Researcher: The target is a PilZ domain-containing protein from Oceanospirillales, and the binder is a 65-residue minibinder.

Target sequence: MGAKKDQGVNPNRRMKERLPIPDLSIRVRQRSIFSLASDWRAAAGVDFNRYGLALQCNMPYKKGNRLYLSFRGPYISLDNVAAQVVSCERSGEGFRVGAVFLYWQEEEQYDVSFDNSLSRIERIYHDQYYSKASA

Starting binder: MSKEELEKKKELYEIRKKQLDDMEEFLDKYAENPDYSPFSPEFQEVIRKTFEKFKKRLEKLEKEI

The predicted pose of the binder on its target:
């Protein structure tokens, strides 16, 4: 058995800049009384869990702004997920935006269907970006 | 409080307890592996504060049932 001590994965498994998942499409719209349904914009997911996400966007969103998100991918069709921006900073030619989903922040509105769908998306990111102890 | 209201509170309690158990597992995962999280400190703090808020609310709900 030629298995040497494996640090789990090589040192670059903790990539600081992550690529979008090719099969997952994310659209973003800022909540506003002046917004139109056609104001959806593409964004790339940097990382994701069922409570929120990090996005690479081509425009800024201010802390406190409310967003609606839509996700499309294999066996994924999830629309109008509400989130609130908690951070936004320049990143490359765009902005790195952190947002927290609202569905779990209101006890009376916690939605198992959202949780299940978002957990599936979380698994996709986990399989790509998080190391397995034995890998 | 009516009997119907009590039964609804018991159902809410079970739902919230499961949600809190899941959130605690998430928080523990990221506490064990801070280098693996690309999320901002602000993001993680929002989750922690919300967890503590719901935990307090669950403890109060438990006393009502």
């Amino acid at each position: 058995m030629g298995a040497k001590k494996d640090q789990g994965v090589n040192p670059n498994r903790r990539m600081k800049e992550r690529l979008p998942i090719p099969d997952l499409s994310i659209r973003v719209r800022q909540r506003s009384i002046f917004s139109l349904a056609s104001d959806w914009r593409a964004a790339a997911g940097v990382d994701f869990n069922r409570y929120g996400l990090a996005l690479q966007c081509n425009m800024p969103y201010k802390k406190g702004n409310r967003l609606y998100l839509s996700f499309r991918g294999p066996y994924i069709s999830l629309d109008n997920v509400a989130a609130q921006v908690v951070s936004c900073e320049r990143s490359g030619e765009g902005f790195r935006v952190g947002a927290v989903f609202l569905y779990w922040q209101e006890e009376e509105q916690y939605d198992v269907s959202f949780d299940n769908s978002l957990s599936r998306i979380e698994r996709i990111y986990h399989d790509q970006y998080y190391s397995k102890a034995s890998a | 409080m009516s009997k119907e209201e009590l039964e609804k509170k018991k159902e809410l309690y079970e739902i919230r307890k499961k949600q809190l158990d899941d959130m605690e597992e998430f928080l523990d995962k990221y506490a064990e592996n801070p280098d693996y999280s690309p999320f901002s400190p602000e993001f993680q703090e929002v989750i922690r504060k919300t967890f503590e808020k719901f935990k307090k609310r669950l403890e109060k709900l438990e006393k009502e049932i």

What is the site like?

Modeller: The target offers nonpolar strand residues such as L53 and V100, aromatic Y51 and W104, and an acidic loop stretch, E106 to E108. The binder meets them with two helices and their connecting loop. All structures and binding effects here are computed, not measured, and may be mistaken.

Researcher: Does R16L/Q19L make the binder bind better?

Modeller: No, it is predicted to bind worse. Binder R16 originally hydrogen-bonds to the target's E107 backbone, while Q19 rests against target Y110. The candidate cannot be placed reliably. Leucine's side chain cannot make that hydrogen bond, but either change could be responsible.

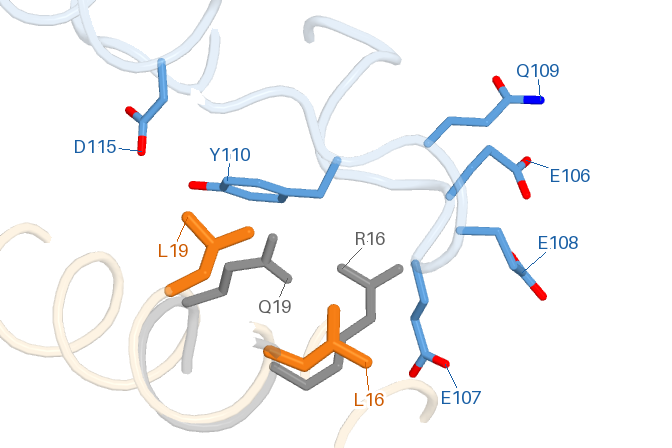
R16L/Q19L overlaid on the earlier pose near target E107 and Y110, with old side chains gray, new ones orange and target residues blue. These views use one predicted model apiece and draw its polar contacts as dashes; the text follows the consensus of the predictions, so the two can differ.

Researcher: Which way does affinity move with F26E/K29R?

Modeller: Sharply upward in the prediction, making this the best design so far. Like phenylalanine, E26 lies against target Y51, but it adds a hydrogen bond to target N49. Binder Y30 also bonds to N49, and binder D22 gains a salt bridge to target R50. Position 29 goes from grazing target H126 to no lasting contact, so E26 looks more involved, though neither change is tested alone.

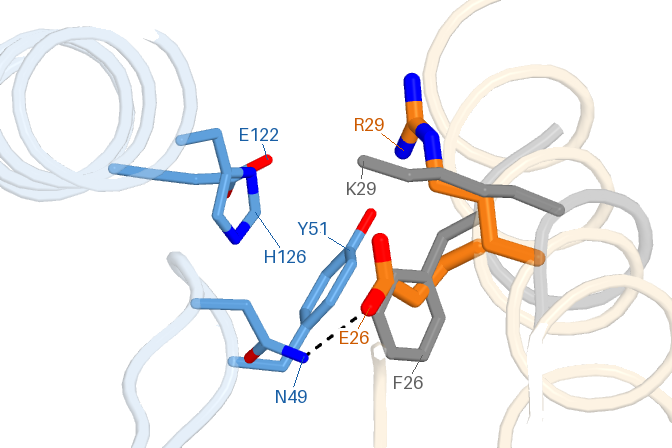
F26E/K29R with target N49, Y51, E122 and H126.

Researcher: Building on that, characterise the outcome of R16K/R57E.

Modeller: Severely impaired predicted binding, with no dependable pose. Both arginines form salt bridges to target E107, and R57 also to E108. Putting glutamate beside that acidic loop probably causes repulsion, though the shorter lysine may contribute.

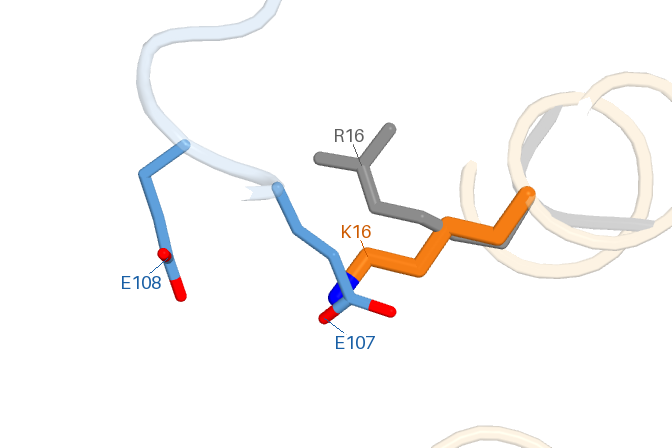
R16K overlaid on the earlier pose near target E107 and E108.

Researcher: Is D22E an upgrade or a downgrade?

Modeller: A predicted downgrade. The salt bridge to target R50 survives, but close packing against it is lost, and the longer side chain approaches target D115. Aspartate may reach the positive charge while staying clear of the negative one.

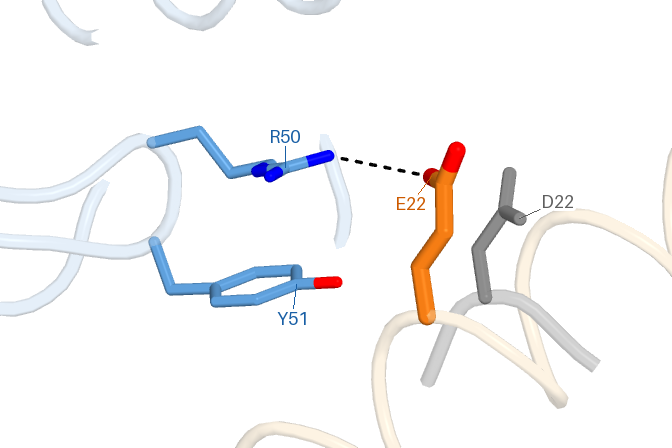
D22E with target R50 and Y51.

Researcher: Does M23A/K53L improve binding?

Modeller: No, modelled binding is much worse, and the placement is uncertain. Alanine is probably too short to replace M23 against target Y51 and W104, and leucine cannot keep K53's salt bridge to target E106. Either loss could matter.

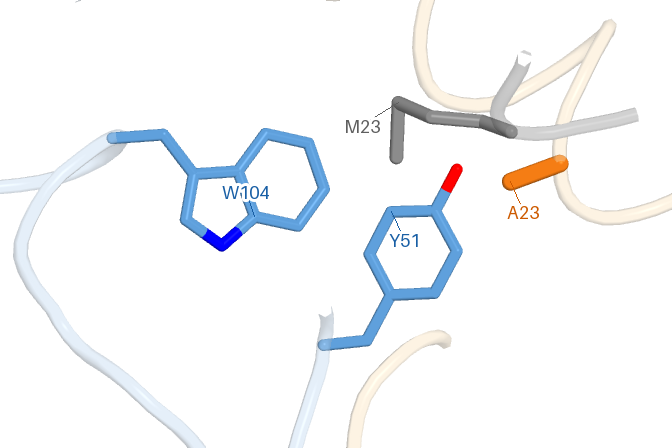
M23A with target Y51 and W104.

Researcher: Where does affinity go with E42L/T50Q?

Modeller: Steeply downward, as computed, leaving no trustworthy pose. Binder E42 only brushes the target, whereas T50 sits against target W104. A longer polar glutamine may fit poorly there, but its effect is not isolated.

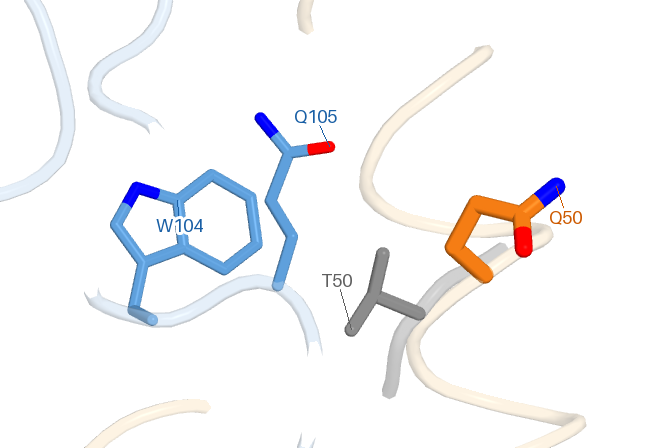
T50Q overlaid on the earlier pose near target W104 and Q105.

Researcher: How would you characterise binding with S40L/V46I?

Modeller: Impaired, in the prediction. Position 40 makes scant contact before or after. Position 46 trades target V100 and W104 for V86, suggesting that the larger side chain sits differently on this nonpolar patch.

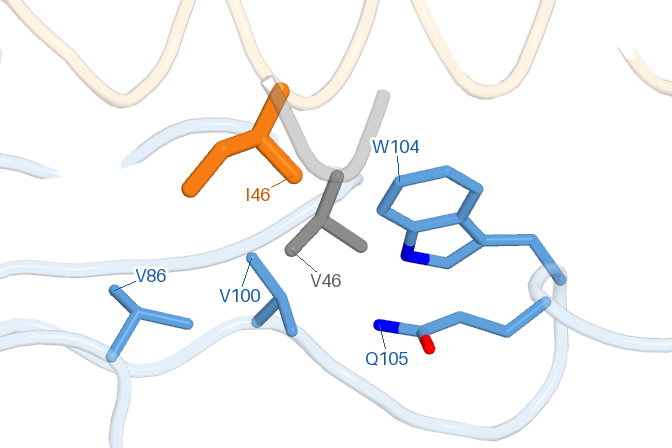
V46I with target V86, V100 and W104.

Researcher: Is V46F a step up or down?

Modeller: A large predicted step down, with no reliable placement. Valine fits against target V100 and W104. Together with the isoleucine candidate, this hints at little spare room.

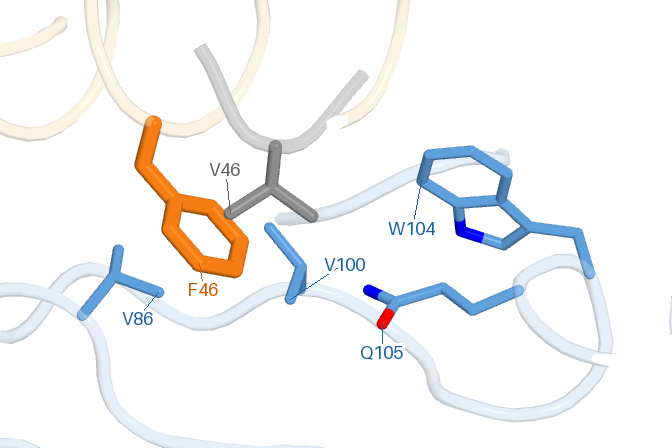
V46F with target V86, V100 and W104.

Researcher: Does F43W/K53A bind better?

Modeller: No, it is expected to bind far worse, and its pose is unresolved. Binder F43 nestles among target Y51, G52, V86, A99 and V100, where tryptophan may be too bulky. K53A also removes the salt bridge to target E106.

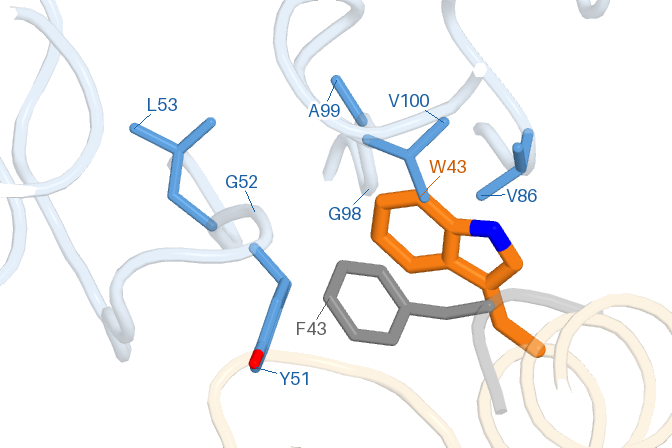
F43W overlaid on the earlier pose near target Y51, V86 and V100.

Researcher: Which direction does Q19R/P38G take affinity?

Modeller: Strongly upward by prediction, so this becomes the best design so far. R19 keeps the contact with target Y110. Where proline leaned on target D47, G38 makes a backbone hydrogen bond, plausibly helped by glycine's flexibility and free amide hydrogen. Binder S40 gains a hydrogen bond to target S87, and binder R57 a salt bridge to target E106. The credit belongs to the pair.

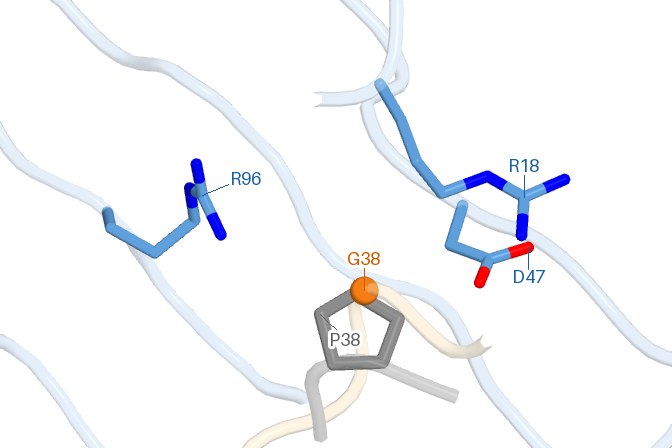
P38G with target R18, D47 and R96.

Researcher: Characterise D22E on this new background.

Modeller: Greatly impaired binding is predicted. Binder D22 lies against target R50 in a salt bridge, while the glutamate candidate has no credible pose. Extra length again seems unwelcome.

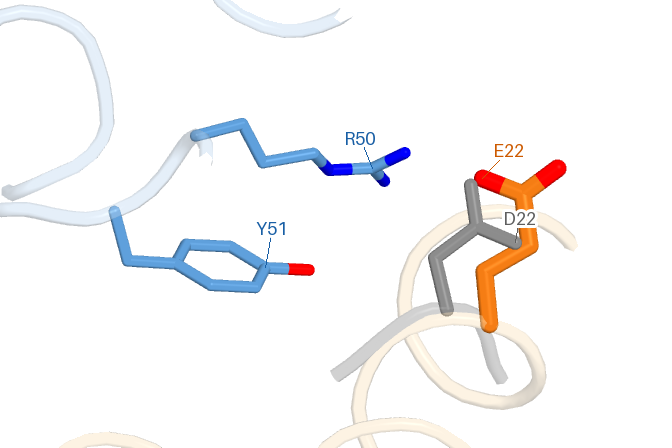
D22E overlaid on the earlier pose near target R50 and Y51.

Researcher: R19K/R57F: upgrade or downgrade?

Modeller: A major computed downgrade. K19 stays against target Y110 and gains a salt bridge to D115, but nears the target's positive R50. F57 touches target E107 without arginine's salt bridges to E106 and E107. Poorer charge matching at either position may explain it.

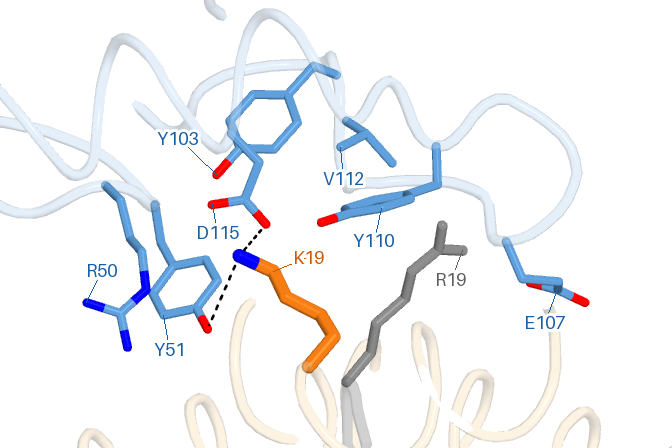
R19K with target R50, Y110 and D115.

Researcher: Does F39E help binding?

Modeller: No, predicted binding weakens. Phenylalanine covers target D47, F48, N49, G52 and L53. Glutamate gives up that packing and sits near D47, where like charges probably repel.

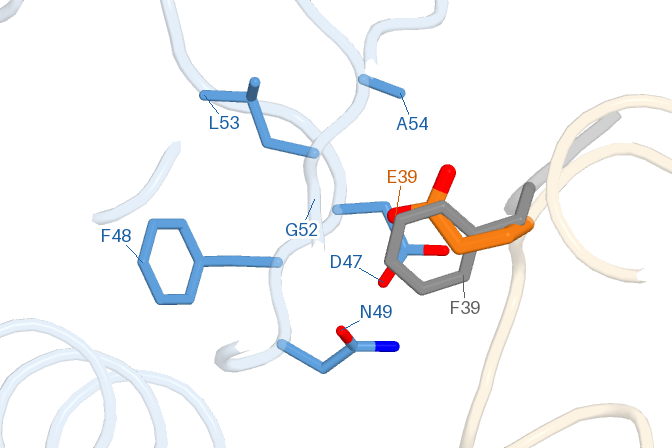
F39E with target D47, F48, N49 and L53.

Researcher: How does affinity move with D22E/M23L?

Modeller: Downward, as modelled. E22 keeps the salt bridge to target R50 but loses the packing. L23 still touches target Y51 and W104, but its backbone hydrogen bond to Y51 is gone. New binder contacts with target Q105 and E107 apparently do not compensate.

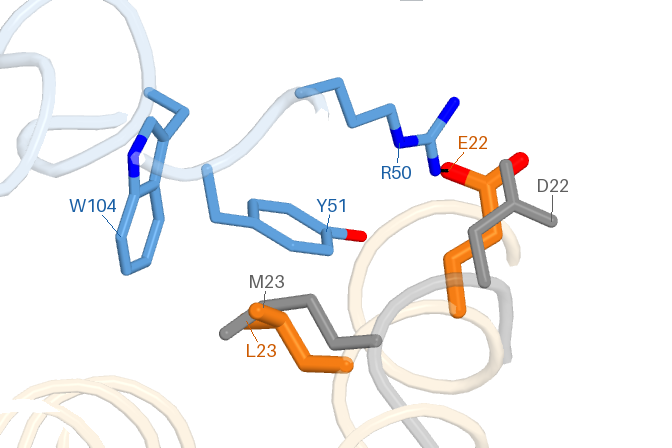
D22E/M23L with target R50, Y51 and W104.

Researcher: Describe the binding outcome of F39W/R57Y.

Modeller: Heavily impaired in the prediction, with no settled pose. Tryptophan may crowd phenylalanine's place along target D47 to N49, and neutral tyrosine cannot form arginine's salt bridges to target E106 and E107.

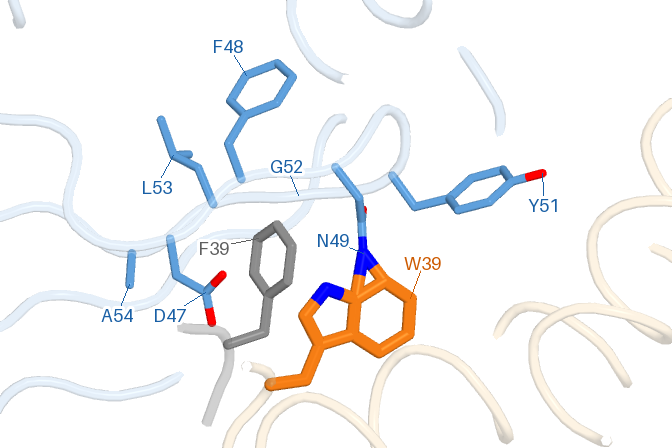
F39W with target D47, F48, N49 and L53.

Researcher: Is M23L/R57L an upgrade or a downgrade?

Modeller: A large predicted downgrade. L23 retains target Y51 but loses the hydrogen bond and the W104 contact, while L57 exchanges the salt bridges for contact with target Q105. The binder shifts, and its E26 and Y30 lose their hydrogen bonds to target N49. The replaced residues may help hold it in position.

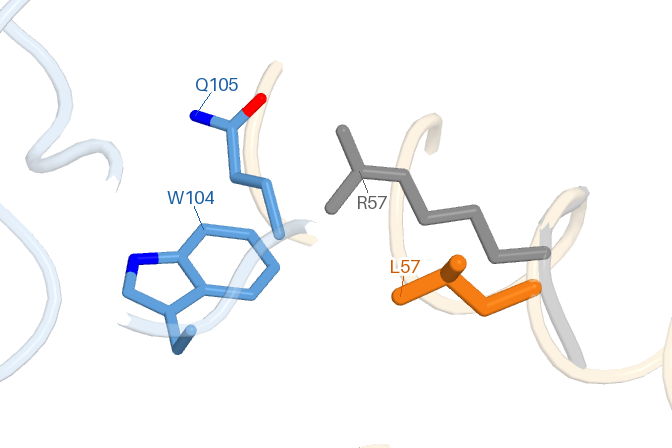
R57L near target W104 and Q105, with the old binder overlaid on the new pose.

Researcher: Does F43R strengthen binding?

Modeller: No, computed binding is far weaker, and the pose is uncertain. The largely nonpolar pocket around target V86, A99 and V100, which holds phenylalanine, probably cannot accommodate a charge.

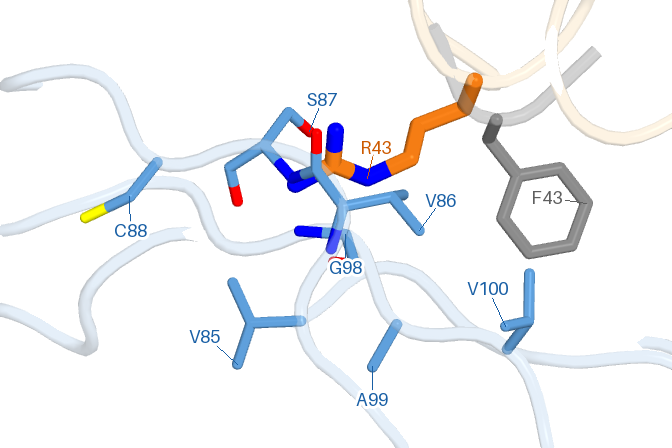
F43R overlaid on the earlier pose near target V86, A99 and V100.

Researcher: Which way does I47M move affinity?

Modeller: Upward in the prediction, and the change is kept. Methionine touches target Y51 and W104 just as isoleucine does, while binder Y30 loses its hydrogen bond to target N49. The contacts do not explain the gain, though a flexible, unbranched chain may fit the rings better.

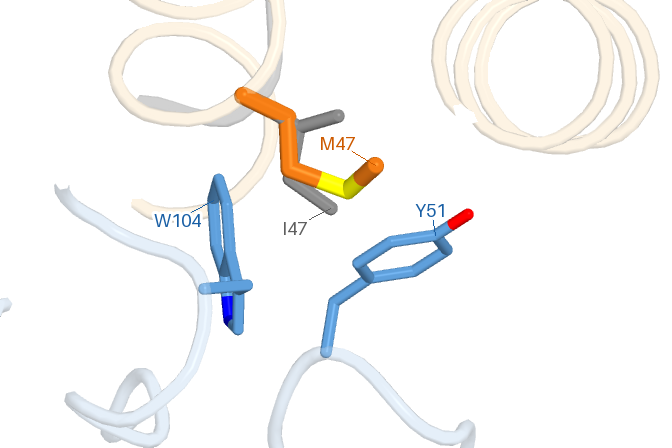
I47M with target Y51 and W104.

Researcher: Which design is best overall?

Modeller: The one carrying Q19R/F26E/K29R/P38G/I47M, predicted to bind far better than the start, with a confidently modelled interface.

Final sequence: MSKEELEKKKELYEIRKKRLDDMEEELDRYAENPDYSGFSPEFQEVMRKTFEKFKKRLEKLEKEI

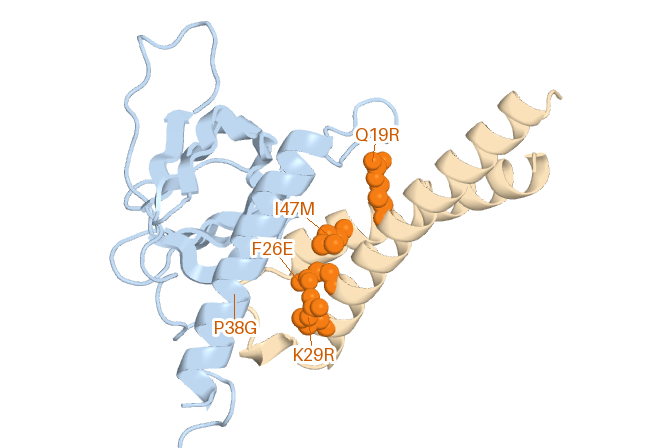
The final complex, with the target pale blue, the binder pale orange and side chains differing from the start as orange spheres.

Researcher: What does this target want from a binder?

Modeller: The predictions favor a closely fitted nonpolar core: binder F39 against target F48 and L53, F43 and a small V46 against target V86 and V100, and methionines at 23 and 47 against target Y51 and W104, with compact T50 alongside.

Around that core, they favor positive binder residues at 16, 53 and 57 facing the acidic loop, and a short aspartate at 22 for target R50. Binder E26 bonding to target N49, G38 bonding to target D47 and R19 against target Y110 are also favored, though each arrives in a paired change. The predictions argue against charge at 39 or 43, extra bulk at 46 and probably at 39 and 43, lengthening 22, and removing positive charge opposite the acidic loop.